Target: a thioesterase domain-containing protein from Leptospira, possibly a single domain of it: MPEANTQEFAEYFQEQDRFSHKIGYKILSVSPGKSEYEISVDDTFFNPVKIVHGGALFSAMDSSAGAAMAAWIRSSGLKYKFMATASAEIKYRKSVTKGKIRIQSEITNQKRSIVKLHSQAFDEEKNLVAELFSTWVVKLEN

Starting nanobody binder (VHH), numbered sequentially along the chain, as is the target: QVQLVESGGGLVQVGGSLRLSCVVSGSDFSLYNVGWYRQAPGKRREMVADISARGRIKYAGSVKGRFTISRDNAKKTSYLQMNNVKPEDTGVYYCRLFGIQEYWGQGTQVTVSS

In silico complex, binder last:
């Protein structure tokens, strides 16, 4: 049922998303239209001036948005033919040098084949460190 | 489109063995976890075993040590080896593909007789 499918889906996504193993972000939860990811900062995340790389934040936030959307599609019973990020705008709010970054994504709007998501990243002090506004295209079978 | 065809079901004596197969077509098999489920008359469909796309395996407690799940990605096939079968193993066995999308087979009957 939904709860068991949610955990099963998170395990699937964590294992099958090979990019997550390369970048190092982790899935904490995935449910229809919502997700929660985490980065535990170490120096492999740093850019040359020793702050967390903006690309690592984008990668984790984009993947988190995709997981939320995929779980929503799965819960709908619809079969998809294609889905991808059509556009995304990230705003970096604060540098991070240590600790954990919590990423939360949720669907904010959906019409036909267009799904809009909002992702937010927080440091351990709960400051907003980045946010991502993304638009996804989903092409369904039939 | 995606099709899952189970085979290998039939009549088997208590304590015997049976091997089920699930052949998948119409998809990239490597994108999916595979599960085997069973349903006895009047009961809910229950998980028996699953194997992830990367080989992680789980079993229901009732079959652990007696059943073995495997997959052959080159043949797009999953197998369920059923050993030391018991009357409670009787039911329709279904193959399930799970990923971003989900697909079920039509099922194959297993009947354990005394």
């Amino acid at each position: 049922m939904p709860e068991a499918n949610t955990q099963e889906f998170a395990e699937y996504f964590q294992e099958q998303d090979r990019f997550s193993h390369k970048i190092g972000y982790k899935i904490l939860s995935v449910s229809p239209g919502k997700s929660e990811y985490e980065i535990s900062v170490d120096d492999t995340f740093f850019n040359p001036v020793k702050i967390v790389h903006g690309g690592a934040l984008f990668s984790a936030m984009d993947s988190s948005a995709g997981a939320a959307m995929a779980a929503w599609i799965r819960s709908s019973g619809l079969k998809y033919k294609f889905m991808a990020t059509a556009s995304a705008e990230i705003k970096y709010r604060k540098s991070v040098t240590k600790g954990k970054i919590r990423i939360q994504s949720e669907i904010t709007n959906q019409k036909r084949s267009i799904v809009k998501l909002h992702s937010q990243a927080f440091d351990e002090e709960k400051n907003l460190v980045a946010e991502l506004f993304s638009t996804w295209v989903v092409k369904l079978e039939n | 489109q995606v099709q899952l065809v189970e085979s290998g079901g039939g009549l088997v004596q208590v304590g015997g063995s049976l091997r089920l197969s699930c052949v998948v077509s119409g998809s990239d098999f490597s994108l999916y976890n595979v599960g085997w489920y069973r349903q006895a008359p009047g009961k809910r469909r229950e998980m028996v075993a699953d194997i992830s796309a990367r080989g992680r395996i789980k079993y229901a407690g009732s079959v652990k040590g007696r059943f073995t799940i495997s997959r052959d990605n080159a043949k797009k096939t999953s197998y369920l080896q059923m050993n030391n079968v018991k009357p409670e193993d009787t039911g329709v066995y279904y193959c399930r593909l799970f990923g971003i999308q989900e697909y079920w087979g039509q099922g194959t009957q297993v009947t354990v007789s005394s």

All structures and binding effects here are computational predictions, not experimental measurements.

## F98L in CDR3

Problem: What is the predicted impact of F98L on the binding strength of this binder?

Solution: Predicted binding strength decreases. The binder's F98 packs against target E8, F9, Y12 and R74, whereas leucine reaches only E8. The binder also loses its K58 salt bridge to target E11, and its backbone hydrogen bonds near target Y80 shift. A broad aromatic ring seems to suit this helical surface better. The starting design remains the parent sequence for the next mutant.

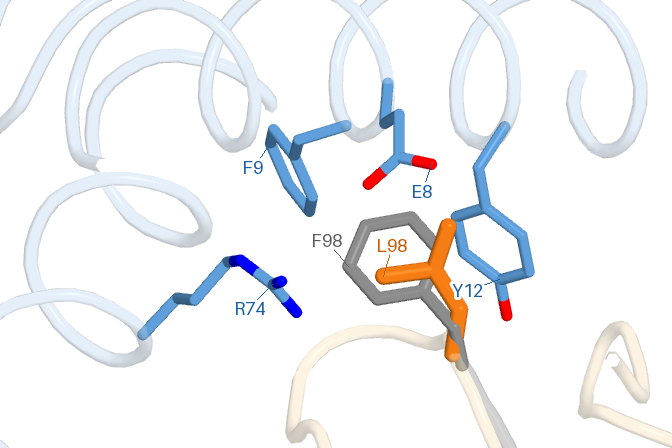
F98L beside target E8, F9, Y12 and R74, with the old side chain in gray, the new one in orange and target residues in blue. These views use one predicted model apiece and draw its polar contacts as dashes; the description keeps to bonds found in a majority of the models.

## Y103S in CDR3

Problem: Compared with the parent sequence, does the Y103S mutant have improved predicted binding?

Solution: No, predicted binding declines. The binder's Y103 rests against K79 in a target loop, which serine hardly reaches. A ring can cover the long hydrocarbon part of lysine, and losing that cover may be the cost. Y103 stays.

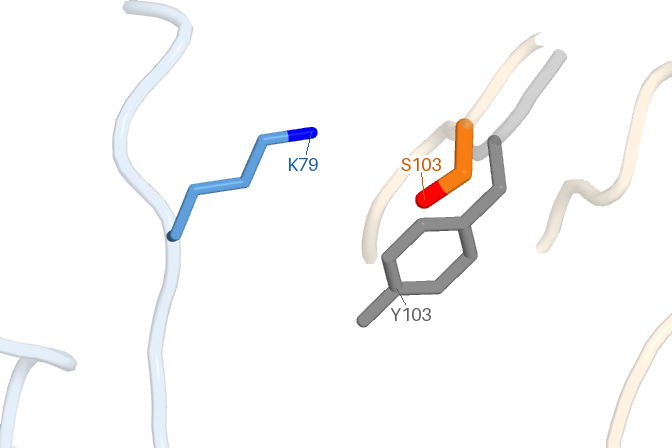
Y103S with target K79.

## I100T in CDR3

Problem: Is I100T expected to make this a better binder?

Solution: No, a worse one. Isoleucine sits among target F13, A70, Y80 and M83, a largely hydrophobic group. Threonine keeps F13 and hydrogen-bonds to Y80, but gives up the remaining packing. The polar contact apparently cannot replace that greasy surface, so I100 is retained.

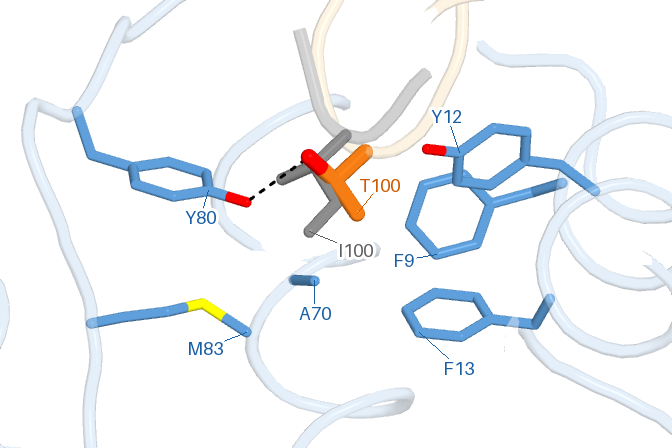
I100T among target F9, Y12, F13, A70, Y80 and M83.

## R54Y in CDR2

Problem: How does R54Y affect predicted binding strength?

Solution: Predicted binding strength increases. Arginine packs on target E15 and R18, placing its positive charge near that of R18. Tyrosine keeps this packing and extends it to Q16, while binder I100 picks up target I73. Charge relief and broader packing plausibly outweigh a lost backbone hydrogen bond from binder E102 to target K79. R54Y joins the parent sequence.

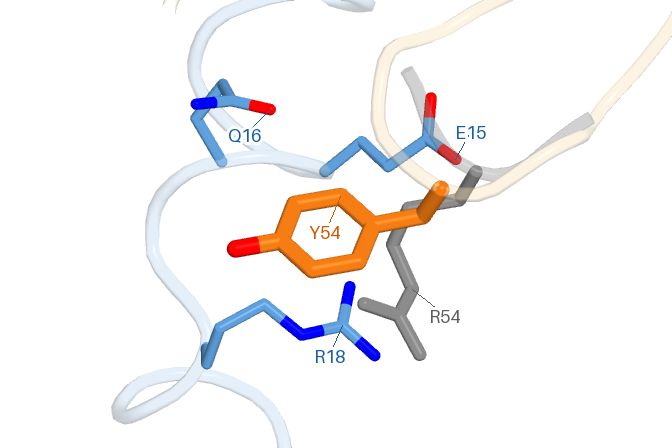
R54Y with target E15, Q16 and R18.

## G99S+E102N in CDR3

Problem: Does G99S+E102N improve modelled binding over the parent sequence?

Solution: No, modelled binding declines sharply. G99 hydrogen-bonds to target R74 through the backbone, and E102 forms a salt bridge with it. Both links vanish: S99 packs on target Y12, while N102 contacts E3 and makes a backbone hydrogen bond to K79. Binder F98 also loses target F9 and R74. Releasing R74 probably matters, but the blame cannot be divided between the mutations. Neither is kept.

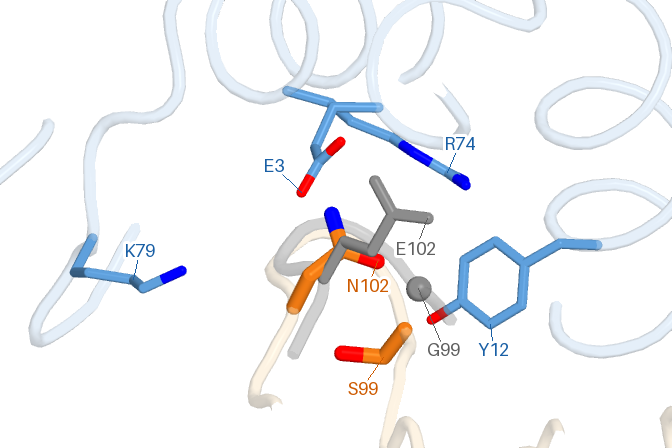
G99S+E102N with target E3, Y12, R74 and K79.

## S52F in CDR2

Problem: Does S52F make this a better binder in the predictions?

Solution: No, a much worse one. The small serine hydrogen-bonds to target E15, and with phenylalanine the binder cannot be placed reliably on the target. The ring has no hydroxyl to offer and may be too bulky here. S52 stays.

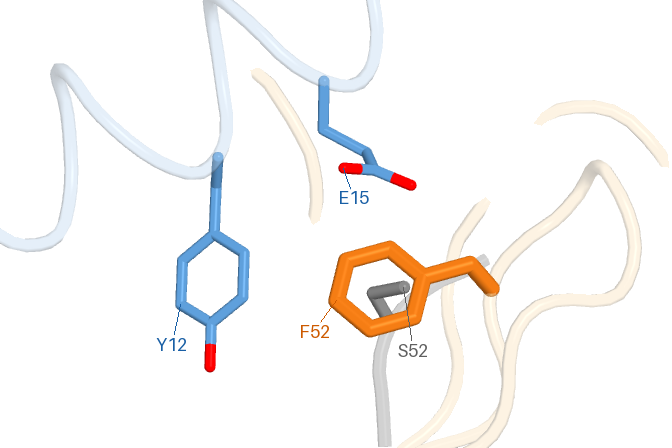
S52F near target Y12 and E15.

## I100W in CDR3

Problem: What does I100W do to computed binding strength?

Solution: Computed binding strength decreases. Isoleucine now packs on target F9, A70, I73, Y80 and M83. Tryptophan gives up I73, adds Y12 and F13, and hydrogen-bonds to Y12 and Y80, but binder E102 loses its salt bridge to target R74. The larger ring may displace the loop, offsetting its extra contacts. The parent sequence keeps I100.

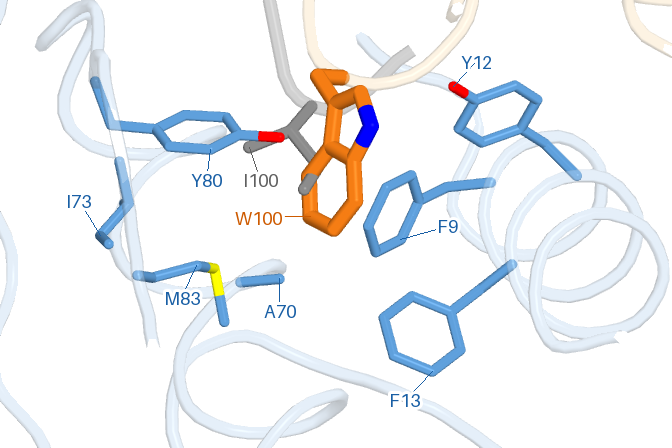
I100W among target F9, Y12, F13, A70, I73, Y80 and M83.

## A53S in CDR2

Problem: Next to the parent sequence, is the A53S mutant predicted to bind better?

Solution: No, predicted binding is on a par. Alanine only grazes target Q16, whereas serine hydrogen-bonds to it, and binder R56 gains packing on target E15. The new bond may simply replace one with water. A53S is not carried forward.

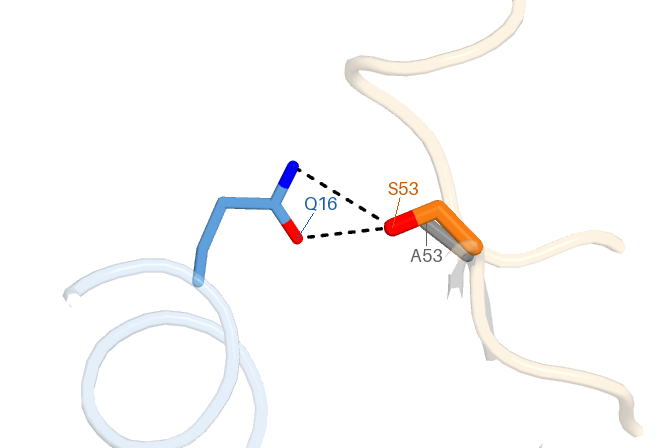
A53S with target Q16.

## Y54W in CDR2

Problem: Should Y54W be expected to give a better binder?

Solution: No, a far worse one. Tryptophan packs on target E15, Q16 and R18 as tyrosine does, and adds a hydrogen bond to Q16. Binder N33 also gains packing on target Y12. These contacts do not explain the drop. Y54 stays.

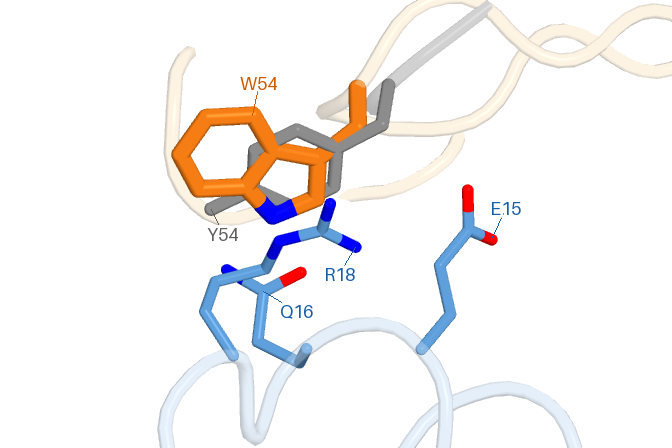
Y54W with target E15, Q16 and R18.

## Y103Q in CDR3

Problem: What effect is Y103Q predicted to have on binding strength?

Solution: Predicted binding strength falls steeply. Y103 only brushes target K79 in this parent sequence, yet the glutamine mutant yields no trustworthy complex. So light a contact hardly accounts for that. Since serine also does worse, the ring may help support CDR3 itself. Y103 is retained.

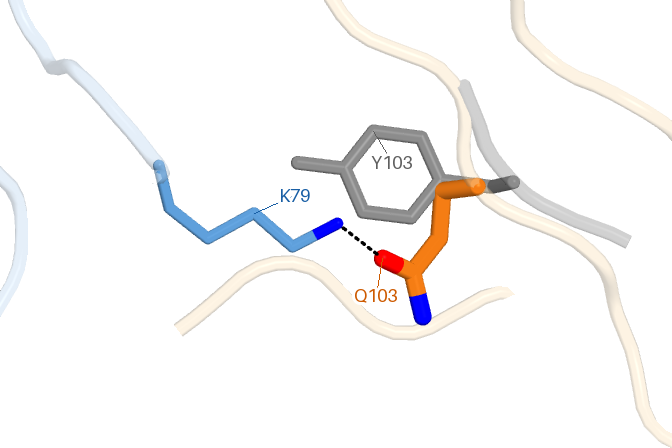
Y103Q near target K79.

## Q101N in CDR3

Problem: Compared with the parent sequence, does Q101N improve computed binding?

Solution: Yes, computed binding improves. Both amides pack on target K79 and Y80, and the shorter asparagine adds a hydrogen bond to the Y80 backbone, which glutamine made in the starting design but lacks here. Binder N33 also gains packing on target Y12, and binder Y103 hydrogen-bonds to target E141. The shorter side chain may seat CDR3 more snugly. Q101N enters the parent sequence.

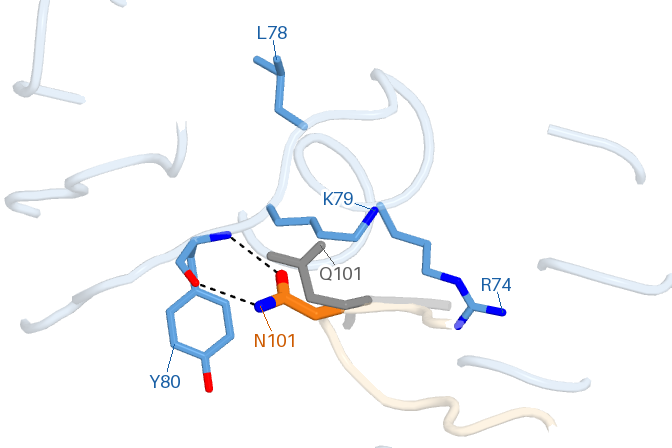
Q101N with target R74, L78, K79 and Y80.

## Y54L+N101Q in CDR2 and CDR3

Problem: Is Y54L+N101Q predicted to make a better binder?

Solution: No, a much worse one. Leucine keeps target E15 and R18 but misses Q16. The binder also loses the S30 backbone hydrogen bond to Q16 and the E102 salt bridge to target R74. Q101 retains asparagine's contacts, including the Y80 backbone bond, so that bond alone cannot explain asparagine's advantage. Reversing a helpful mutation probably accounts for part of the decline, and losing the ring may add to it. Neither mutation is kept.

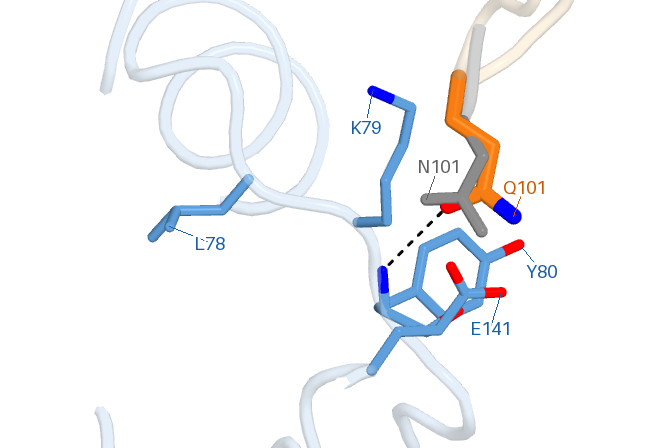
The N101Q mutation with target L78, K79, Y80 and E141.

## L31M in CDR1

Problem: How does modelled binding strength respond to L31M?

Solution: Modelled binding strength decreases. L31 makes a backbone hydrogen bond to target Y12. M31 keeps it and adds another to target Q16, while binder S30 loses its own bond to Q16. This exchange does not clearly explain the decline. L31 stays.

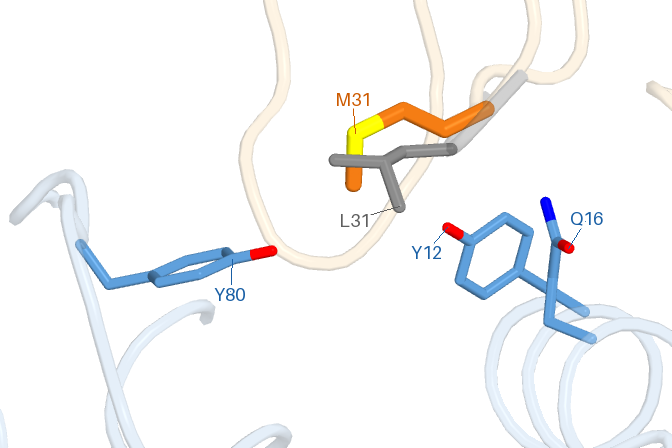
L31M with target Y12, Q16 and Y80.

## R96D in CDR3

Problem: Relative to the parent sequence, does the R96D mutant show improved predicted binding?

Solution: No, predicted binding declines greatly. R96 forms a salt bridge with target E8, though it also lies near the positive target R74. With aspartate, no dependable binding arrangement emerges. The charge reversal would remove the bridge and could repel E8, suggesting that pairing with E8 matters more than relief near R74. R96 is retained.

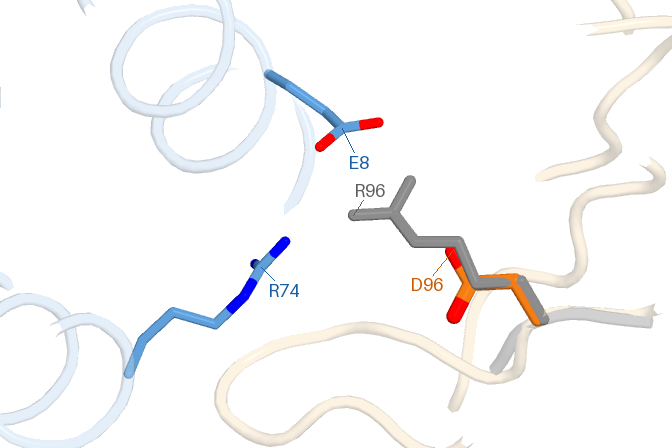
R96D laid onto the earlier design's pose, with target E8 and R74.

## S30L+N33V in CDR1

Problem: Does S30L+N33V make this a better binder in the model?

Solution: Yes, it does. L30 preserves serine's backbone hydrogen bond to target Q16, while V33 touches target Y12 more lightly than asparagine does. Binder Y103 loses its bond to target E141. The contacts offer no explanation for the gain, and neither mutation is tested alone. Both join the parent sequence.

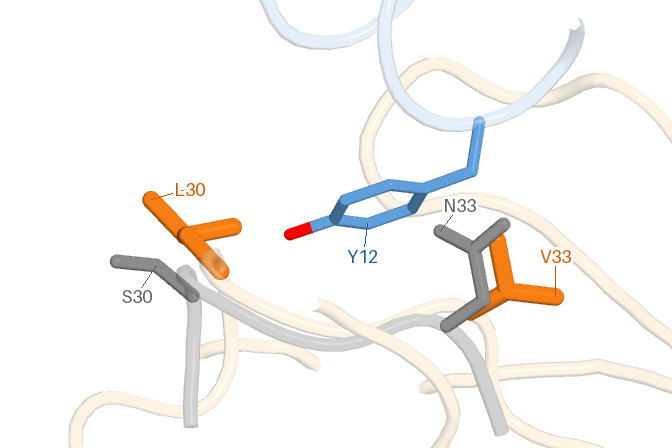
S30L+N33V with target Y12.

## Y54W in the updated parent sequence

Problem: With L30, V33 and N101 present, what is the predicted impact of Y54W on binding strength?

Solution: Predicted binding strength is essentially unaffected. Tryptophan keeps the packing on target E15 and R18, and trades packing on Q16 for a hydrogen bond. The same mutation was very costly earlier, so its effect appears to depend on the surrounding sequence. Y54 stays.

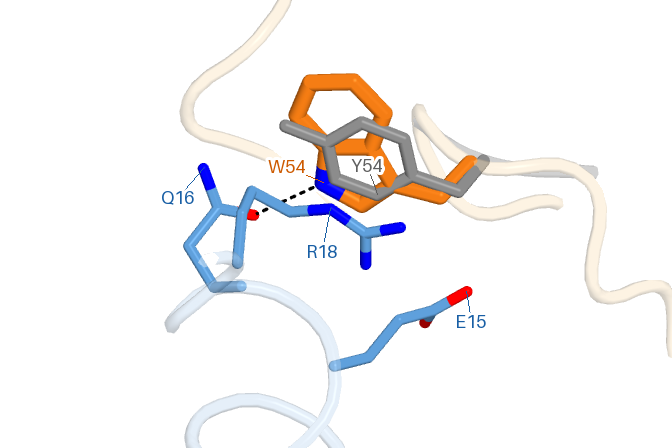
Y54W in the updated parent sequence, with target E15, Q16 and R18.

## V33I in CDR1

Problem: Does V33I improve expected binding over the parent sequence?

Solution: No, expected binding is about level. Valine scarcely meets target Y12, whereas the longer isoleucine packs against it. That contact seems to add little, consistent with the earlier gain despite its loss. V33 stays.

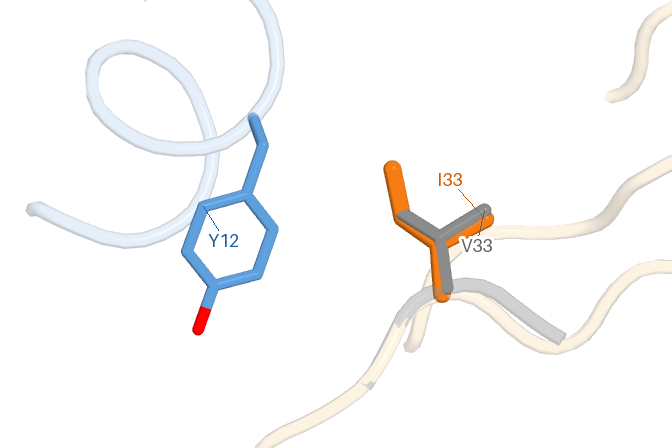
V33I with target Y12.

## What this target wants from a binder

The best design carries S30L+N33V+R54Y+Q101N. It is predicted to bind far better than the starting design, with a confidently modelled interface.

Final sequence: QVQLVESGGGLVQVGGSLRLSCVVSGSDFLLYVVGWYRQAPGKRREMVADISAYGRIKYAGSVKGRFTISRDNAKKTSYLQMNNVKPEDTGVYYCRLFGINEYWGQGTQVTVSS

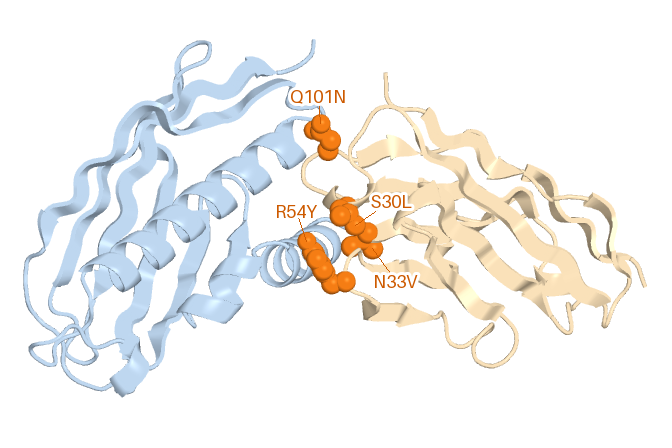
The final complex, with the target in pale blue, the binder in pale orange and side chains that differ from the start as orange spheres.

In CDR3, the predictions favor aromatic F98 against target F9 and Y12, and medium-sized, hydrophobic I100 among target F9, A70, I73, Y80 and M83. The short amide of N101 and the ring of Y103 suit the target's K79–Y80 loop. Positive R96 pairs with target E8, while G99 and negative E102 hold target R74.

In CDR2, they favor small, polar S52 at target E15 and neutral, aromatic Y54 across E15, Q16 and R18. Binder R56 and K58 form salt bridges with target E15 and E11, though neither was varied. CDR1 meets target Q16 and Y12 through backbone hydrogen bonds, with L31 preferred to methionine and L30 and V33 favored as a pair.

The predictions argue against phenylalanine at binder position 52, arginine at 54, a negative charge at 96, leucine at 98, threonine or tryptophan at 100, polar replacements for Y103, and giving up the grip on target R74. Extra contacts alone do not ensure better predicted binding, as A53S, V33I and the tryptophan mutants show.